The target is thioredoxin 1 from Nocardia.

Target sequence: MIHTLLSAEDFRQALANNAKVVVYCQVERDPECQDIKKELDHLAEEHADISFFALDLETVRDAVGQELDDRVEPPSYYLFLDGKRIDVAHGAAQNLTTALNAHF

Starting minibinder: SRARRRERARARIRRRVRRRLARDPRLYRPIGPRMLVRFVEENPEASAEVFEEAMLEEVEQSRAAGLLSEEEVEAFRPPLRELYALIRRLLAQ

Computed backbone of the complex, before any changes:
């Protein structure tokens, strides 16, 4: 189950409390992003050692943008290790799988 | 309203750009539709070559991380040129 980050504080706590983090940046009302989220729910089940989060850019972009990436756009996936951003991927969920294999 | 109508037009442009970009998933990985459209909007006098170089700089992080070879990065020039032409056409409408 992927948890939704609702604030910059949620984002900071997600990074502080988990070694391996994926943040899926989406627009929740976009059908493509909804389909991707379903794929990510399955992917999260396959990777118990990785903490998956979702972030809706229409509600939290300004609160998180400077801390995440001021150029963030959906759909995208931000990978963190021990609080440090190590990769950014865009597009289909396969691009996240590629990044997970390369870094985790 | 006029602002709402312009916003919908921008979203349509980004969706069409996304569709083309999705044909090259290794390029779509480091680069997104908003980045591409914003560059052309902010740099109306930029040539296709200037656009290509700017976008290849965004791709360079993936090459440096070992996810793309130098040859694969250079192979992105034709699709980037196609994307440039598409964006110019869509913004002119």
């Amino acid at each position: 189950m992927i948890h939704t980050l609702l604030s910059a504080e949620d984002f900071r706590q997600a990074l502080a409390n988990n070694a391996k983090v994926v943040v899926y940046c989406q627009v929740e009302r976009d059908p493509e992003c909804q389909d991707i989220k379903k794929e990510l729910d399955h992917l999260a089940e396959e990777h118990a050692d990785i903490s998956f989060f979702a972030l809706d850019l229409e509600t939290v972009r300004d609160a998180v943008g400077q801390e995440l990436d001021d150029r963030v756009e959906p759909p995208s996936y931000y990978l963190f290790l021990d609080g440090k951003r190590i990769d950014v991927a865009h597009g289909a969920a396969q691009n996240l799988t590629t990044a997970l294999n390369a870094h985790f | 309203s006029r602002a709402r109508r312009r916003e919908r037009a921008r979203a349509r442009i980004r969706r069409r750009v996304r569709r083309r970009l999705a044909r090259d998933p290794r390029l779509y990985r480091p680069i997104g539709p908003r980045m591409l459209v914003r560059f052309v909007e902010e740099n109306p006098e930029a040539s296709a070559e200037v656009f290509e170089e700017a976008m290849l700089e965004e791709v360079e992080q993936s090459r440096a991380a070992g996810l793309l070879s130098e040859e694969e990065v250079e192979a992105f020039r034709p699709p980037l040129r196609e994307l440039y032409a598409l964006i110019r056409r869509l913004l002119a409408q």

Every structure and binding outcome here comes from computation, and none from measurement.

What happens with glutamine in place of both Arg18 and Arg29 in the binder?

Prediction: The mutant ranks worse than the starting design and has no reliable pose. Arg18, in helix 1, forms salt bridges with target Asp30 and Glu32. Arg29, in helix 2, forms one with target Asp87 and hydrogen-bonds to the backbone of His90. Neutral glutamine cannot make salt bridges, a likely cost.

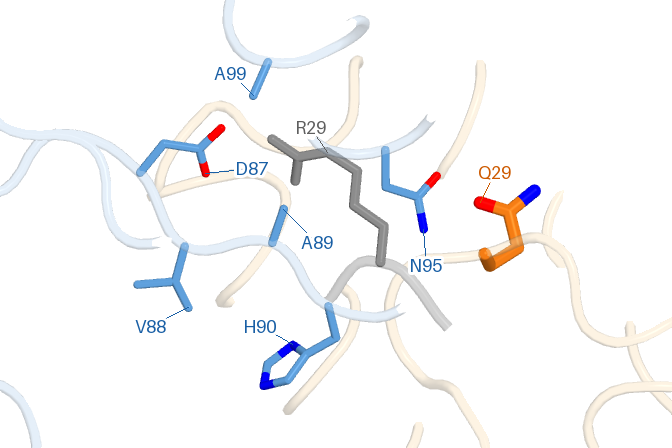
Glutamine (orange) in place of Arg29 (gray), overlaid on the earlier pose, near target Asp87, His90 and Asn95 (blue). These views use one predicted model apiece and draw its polar contacts as dashes; the text follows the consensus of the predictions, so the two can differ.

How does the binder fare with proline in place of Arg18 and phenylalanine in place of Tyr28?

Prediction: It scores below the starting design, and its placement is uncertain. Tyr28, in helix 2, rests against target His90 and Gly91, and phenylalanine removes only its hydroxyl. Proline removes a charge and may also distort helix 1.

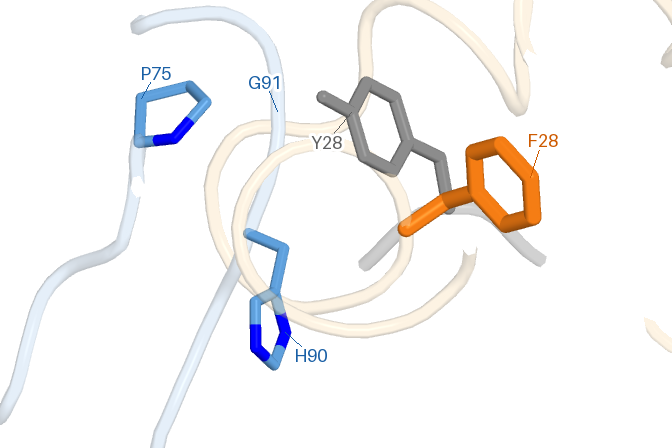
Phenylalanine in place of Tyr28, overlaid on the earlier pose, near target Pro75, His90 and Gly91.

What about glutamate in place of Arg34 and arginine in place of Glu58?

Prediction: The pair is predicted to impair binding, and no dependable pose emerges. Arg34, in helix 3, lies against target Glu73 and near the like-charged target Arg61. Glu58, in helix 4, forms a salt bridge with target Arg71. Reversing both charges could relieve one repulsion while creating two, with Glu73 and Arg71.

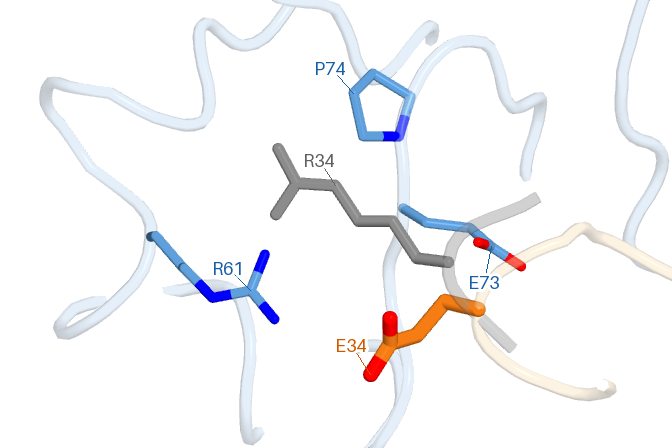
Glutamate in place of Arg34, near target Arg61, Glu73 and Pro74.

Does helix 2 accept arginine in place of Pro25 and asparagine in place of Tyr28?

Prediction: Predicted affinity is lower, with no settled pose. Pro25 makes a backbone hydrogen bond to target Asn95, which its rigid ring may help position. Asparagine offers less surface than tyrosine for covering target His90 and Gly91.

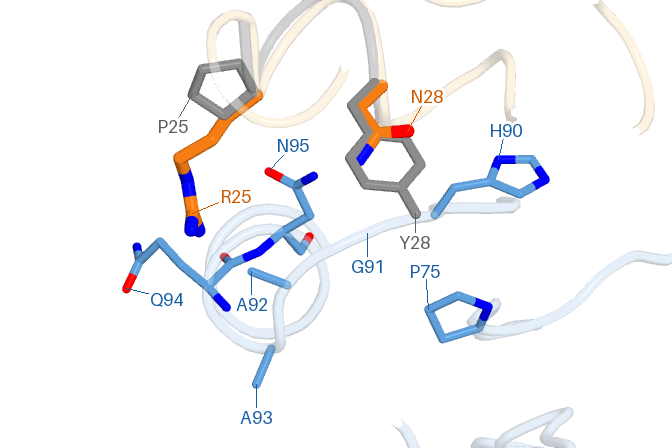
Arginine in place of Pro25 and asparagine in place of Tyr28, overlaid on the earlier pose, near target His90, Gly91 and Asn95.

What follows from tryptophan in place of Arg34 and isoleucine in place of Leu67?

Prediction: This mutant ranks far better and becomes the current lead, carrying both replacements forward. Trp34 keeps the backbone hydrogen bond to target Glu73 and lies against Arg61, Glu73 and Pro74, trading charge repulsion for a broad ring surface. In a binder loop, Leu67 only grazes target Asp87 and Ala102, whereas Ile67 packs against Thr98 and Ala102. Either change could supply the gain.

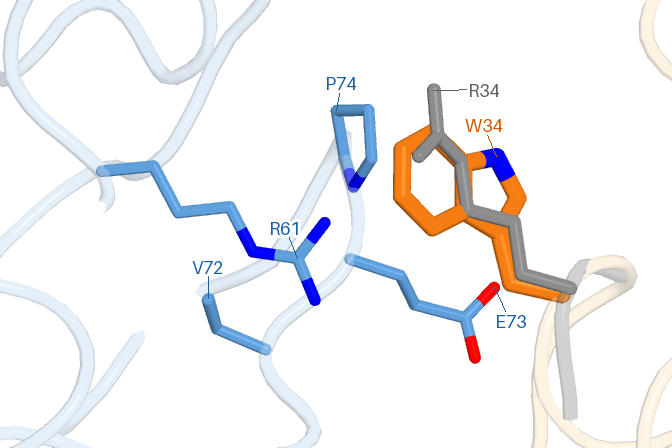
Tryptophan in place of Arg34, near target Arg61, Glu73 and Pro74.

How do methionine in place of Arg29 and threonine in place of Ser69 compare with the current lead?

Prediction: The mutant scores far below it and cannot be placed reliably. The binder's loop residue Ser69 has no lasting target contact. Suspicion therefore falls on methionine, which could mimic arginine's packing against target Ala89 and Asn95 but not its salt bridge to Asp87.

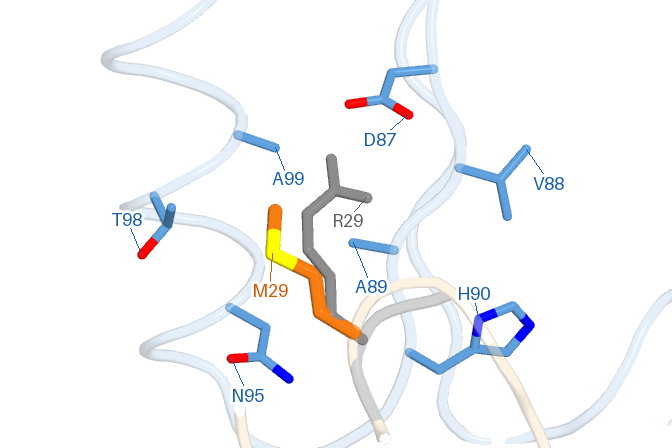
Methionine in place of Arg29, near target Asp87, Ala89 and Asn95.

Do leucine in place of Ile31 and glutamine in place of Glu42 matter?

Prediction: Together they rank worse than the current lead. Binder loop position 31 just brushes target His90 with either side chain, and position 42, in helix 3, makes no steady contact before or after. The contacts leave this loss unexplained.

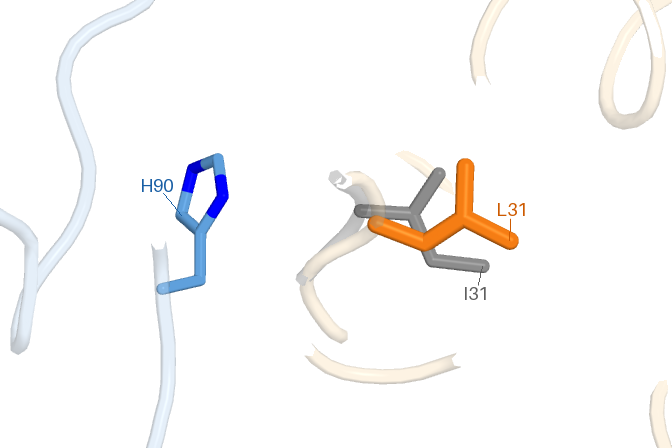
Leucine in place of Ile31, near target His90.

What is the effect of tyrosine in place of Pro33 and arginine in place of the binder's Gln61?

Prediction: Predicted affinity is far lower, and the pose is unresolved. Pro33, in helix 3, lightly touches target Glu73, while Gln61, in helix 4, hydrogen-bonds to the backbone of target Val88. Longer arginine may miss that bond, or losing proline may alter the shape of helix 3.

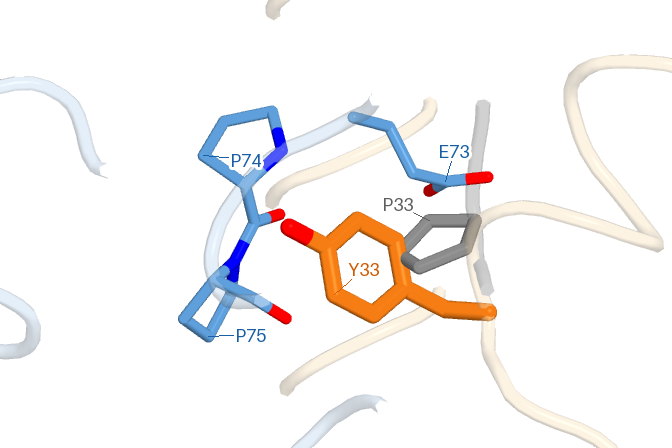
Tyrosine in place of Pro33, overlaid on the earlier pose, near target Glu73, Pro74 and Pro75.

Suppose the binder has leucine in place of Arg29 and phenylalanine in place of Arg38?

Prediction: It ranks far worse than the current lead, without a trustworthy pose. Arg38, in helix 3, sits near target Arg71, so removing its charge should ease repulsion. Leucine, however, offers target Asp87 no polar partner, which may outweigh any relief.

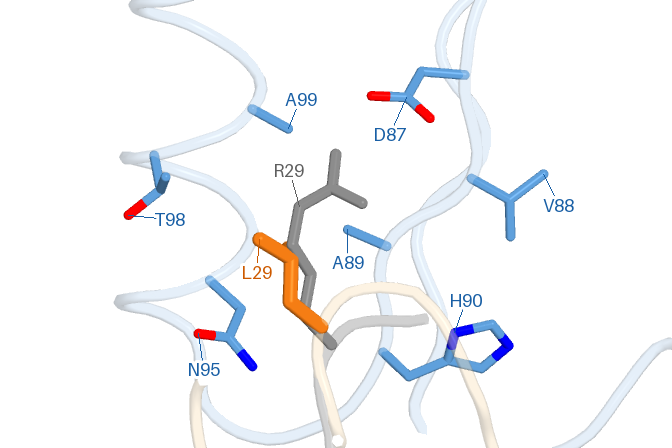
Leucine in place of Arg29, near target Asp87, Ala89 and Asn95.

How about glutamine in place of Arg29 with tyrosine in place of Trp34?

Prediction: The mutant scores below the current lead. Gln29 keeps the backbone hydrogen bonds with target His90 and adds a bond to the backbone of Asn95, but loses Asp87 and Ala89. Tyr34 holds on to target Glu73 and meets Arg71 while giving up Arg61 and Pro74. Binder Met35 also loses its backbone hydrogen bond to Glu73, so both patches may be weakened.

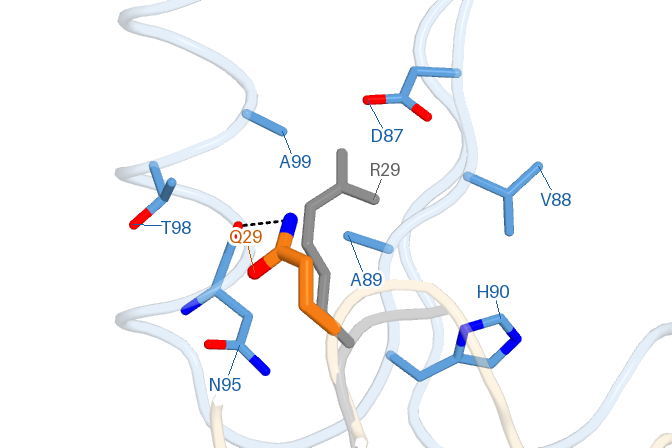
Glutamine in place of Arg29, near target Asp87, His90 and Asn95.

What comes of leucine in place of Arg18 and phenylalanine in place of Tyr28?

Prediction: These replacements are predicted to impair binding severely, leaving no convincing pose. Leucine suits a helix but cannot pair with target Asp30 and Glu32, which suggests that the charge matters. The missing Tyr28 hydroxyl may contribute too.

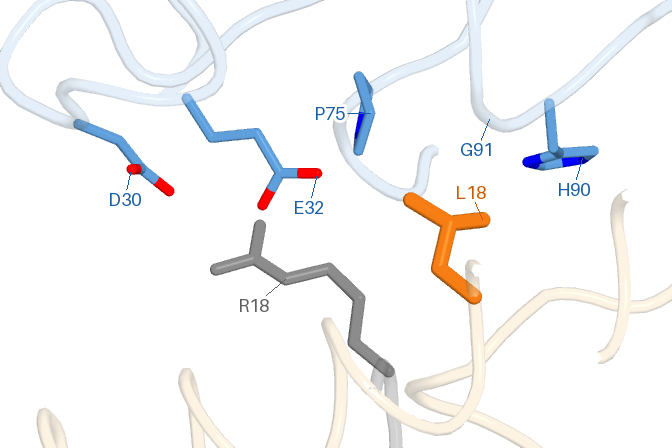
Leucine in place of Arg18, near target Asp30 and Glu32.

Can the binder take alanine in place of Pro25 and leucine in place of Ile67?

Prediction: The mutant ranks far worse, and its position on the target is unclear. Restoring leucine probably gives up isoleucine's fit against target Thr98 and Ala102. Alanine may hold the binder's backbone less firmly toward target Asn95.

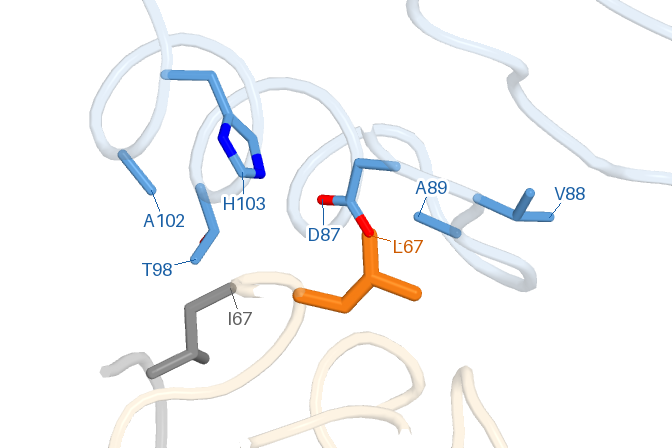
Leucine in place of Ile67, overlaid on the earlier pose, near target Thr98 and Ala102.

Where do serine in place of Arg29 and tyrosine in place of Trp34 leave the design?

Prediction: It scores far below the current lead, with no firm pose. The earlier mutant pairing Tyr34 with Gln29 keeps its pose and loses less. That points to serine, probably too short to reach target Asp87 or pack against Asn95.

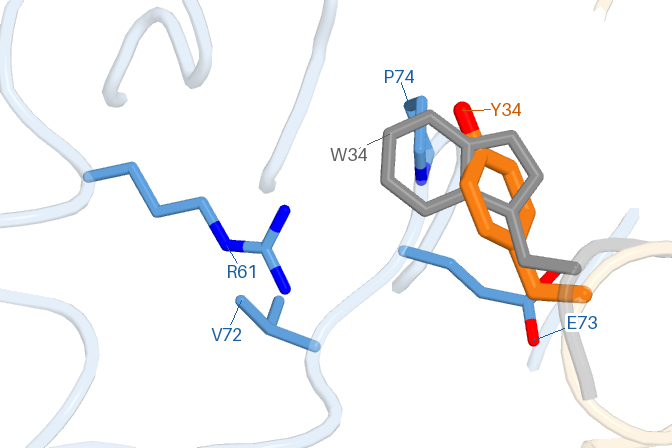
Tyrosine in place of Trp34, overlaid on the earlier pose, near target Arg61, Glu73 and Pro74.

What happens with tyrosine in place of Arg29 and phenylalanine in place of Arg38?

Prediction: The pair is predicted to improve binding greatly, and both replacements pass into the new current lead. Tyr29 hydrogen-bonds to target Asp87, keeps the backbone bonds with His90, and extends its packing beyond Ala89 and Asn95 to Asp87, Thr98 and Ala99. Phe38 makes no steady contact but removes the charge near target Arg71.

The earlier mutant with Leu29 and Phe38 differs only at position 29, so tyrosine accounts for the gap between the two. It seems to combine a polar tip for Asp87 with a ring that covers the nearby surface. Phe38's own contribution remains unknown.

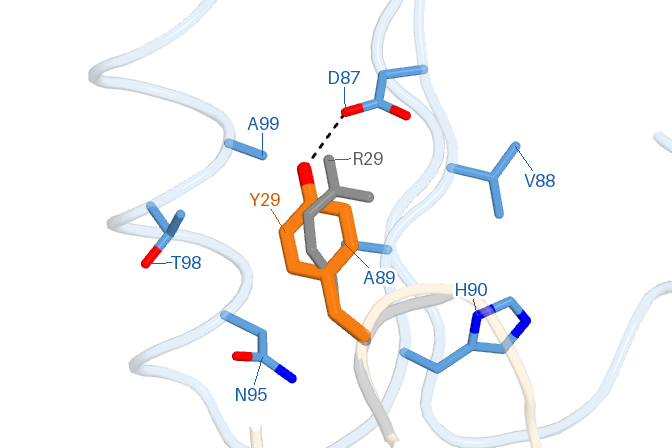
Tyrosine in place of Arg29, near target Asp87, Ala89, Asn95, Thr98 and Ala99.

How does the binder respond to tyrosine in place of Arg18 and histidine in place of its Pro30?

Prediction: Predicted affinity is far lower than the current lead's, and no reliable pose is found. Tyrosine cannot reproduce the salt bridges to target Asp30 and Glu32. Binder Pro30 only skims target His90, but may shape the loop beside Tyr29.

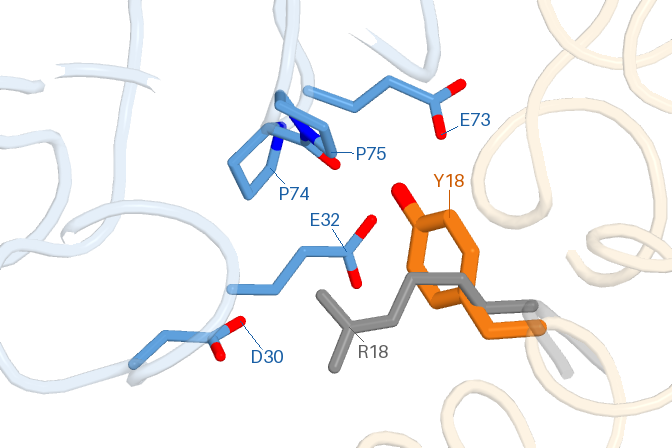
Tyrosine in place of Arg18, overlaid on the earlier pose, near target Asp30 and Glu32.

What about phenylalanine in place of the binder's Pro30 and valine in place of Ile67?

Prediction: The mutant ranks far worse than the current lead. Phe30, like proline, makes only glancing contact with target His90. Ile67 now lightly touches target Asp87, Thr98, Ala102 and His103, and shorter valine loses these contacts. Such small changes hardly explain so large a drop, though loop shape could be involved.

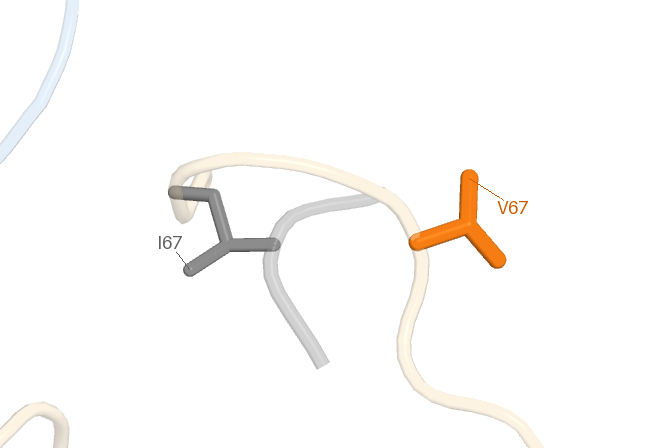
Valine in place of Ile67, with the old binder overlaid on the new pose and no target residue close enough to draw.

The best design overall carries Tyr29, Trp34, Phe38 and Ile67. It ranks far better than the starting design, and its interface is modelled with confidence.

Final sequence: SRARRRERARARIRRRVRRRLARDPRLYYPIGPWMLVFFVEENPEASAEVFEEAMLEEVEQSRAAGILSEEEVEAFRPPLRELYALIRRLLAQ

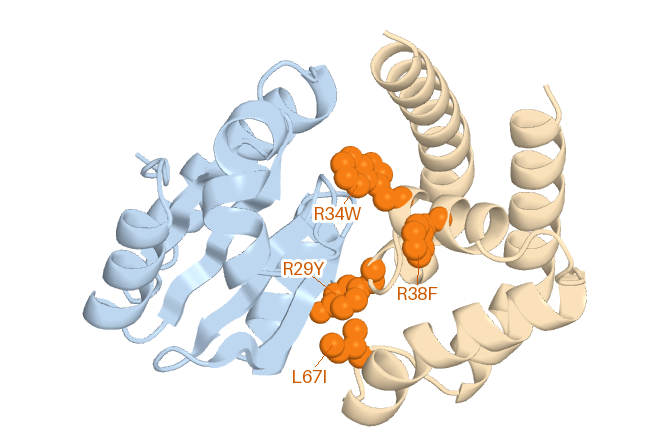
The final complex, with the target pale blue, the binder pale orange and side chains that differ from the start as orange spheres.

The predictions favor two aromatic anchors on the binder. Position 29 does best with tyrosine, which bonds to target Asp87 and covers Ala89, Asn95, Thr98 and Ala99. Position 34 does best with tryptophan against target Glu73 and Pro74. Around them, the favored binder keeps positive Arg18 facing target Asp30 and Glu32, negative Glu58 facing target Arg71, and Tyr28 over target His90 and Gly91. Backbone hydrogen bonds link binder Pro25 to target Asn95, binder Tyr29 to target His90, and binder Trp34 and Met35 to target Glu73.

Because the replacements come in pairs, the cautions are tentative. The predictions discourage neutralizing Arg18, reversing the charge of Glu58, or putting short or purely nonpolar side chains at position 29. They also favor keeping the binder's Gln61, Ile67 and prolines 25, 30 and 33, even where their contacts look modest.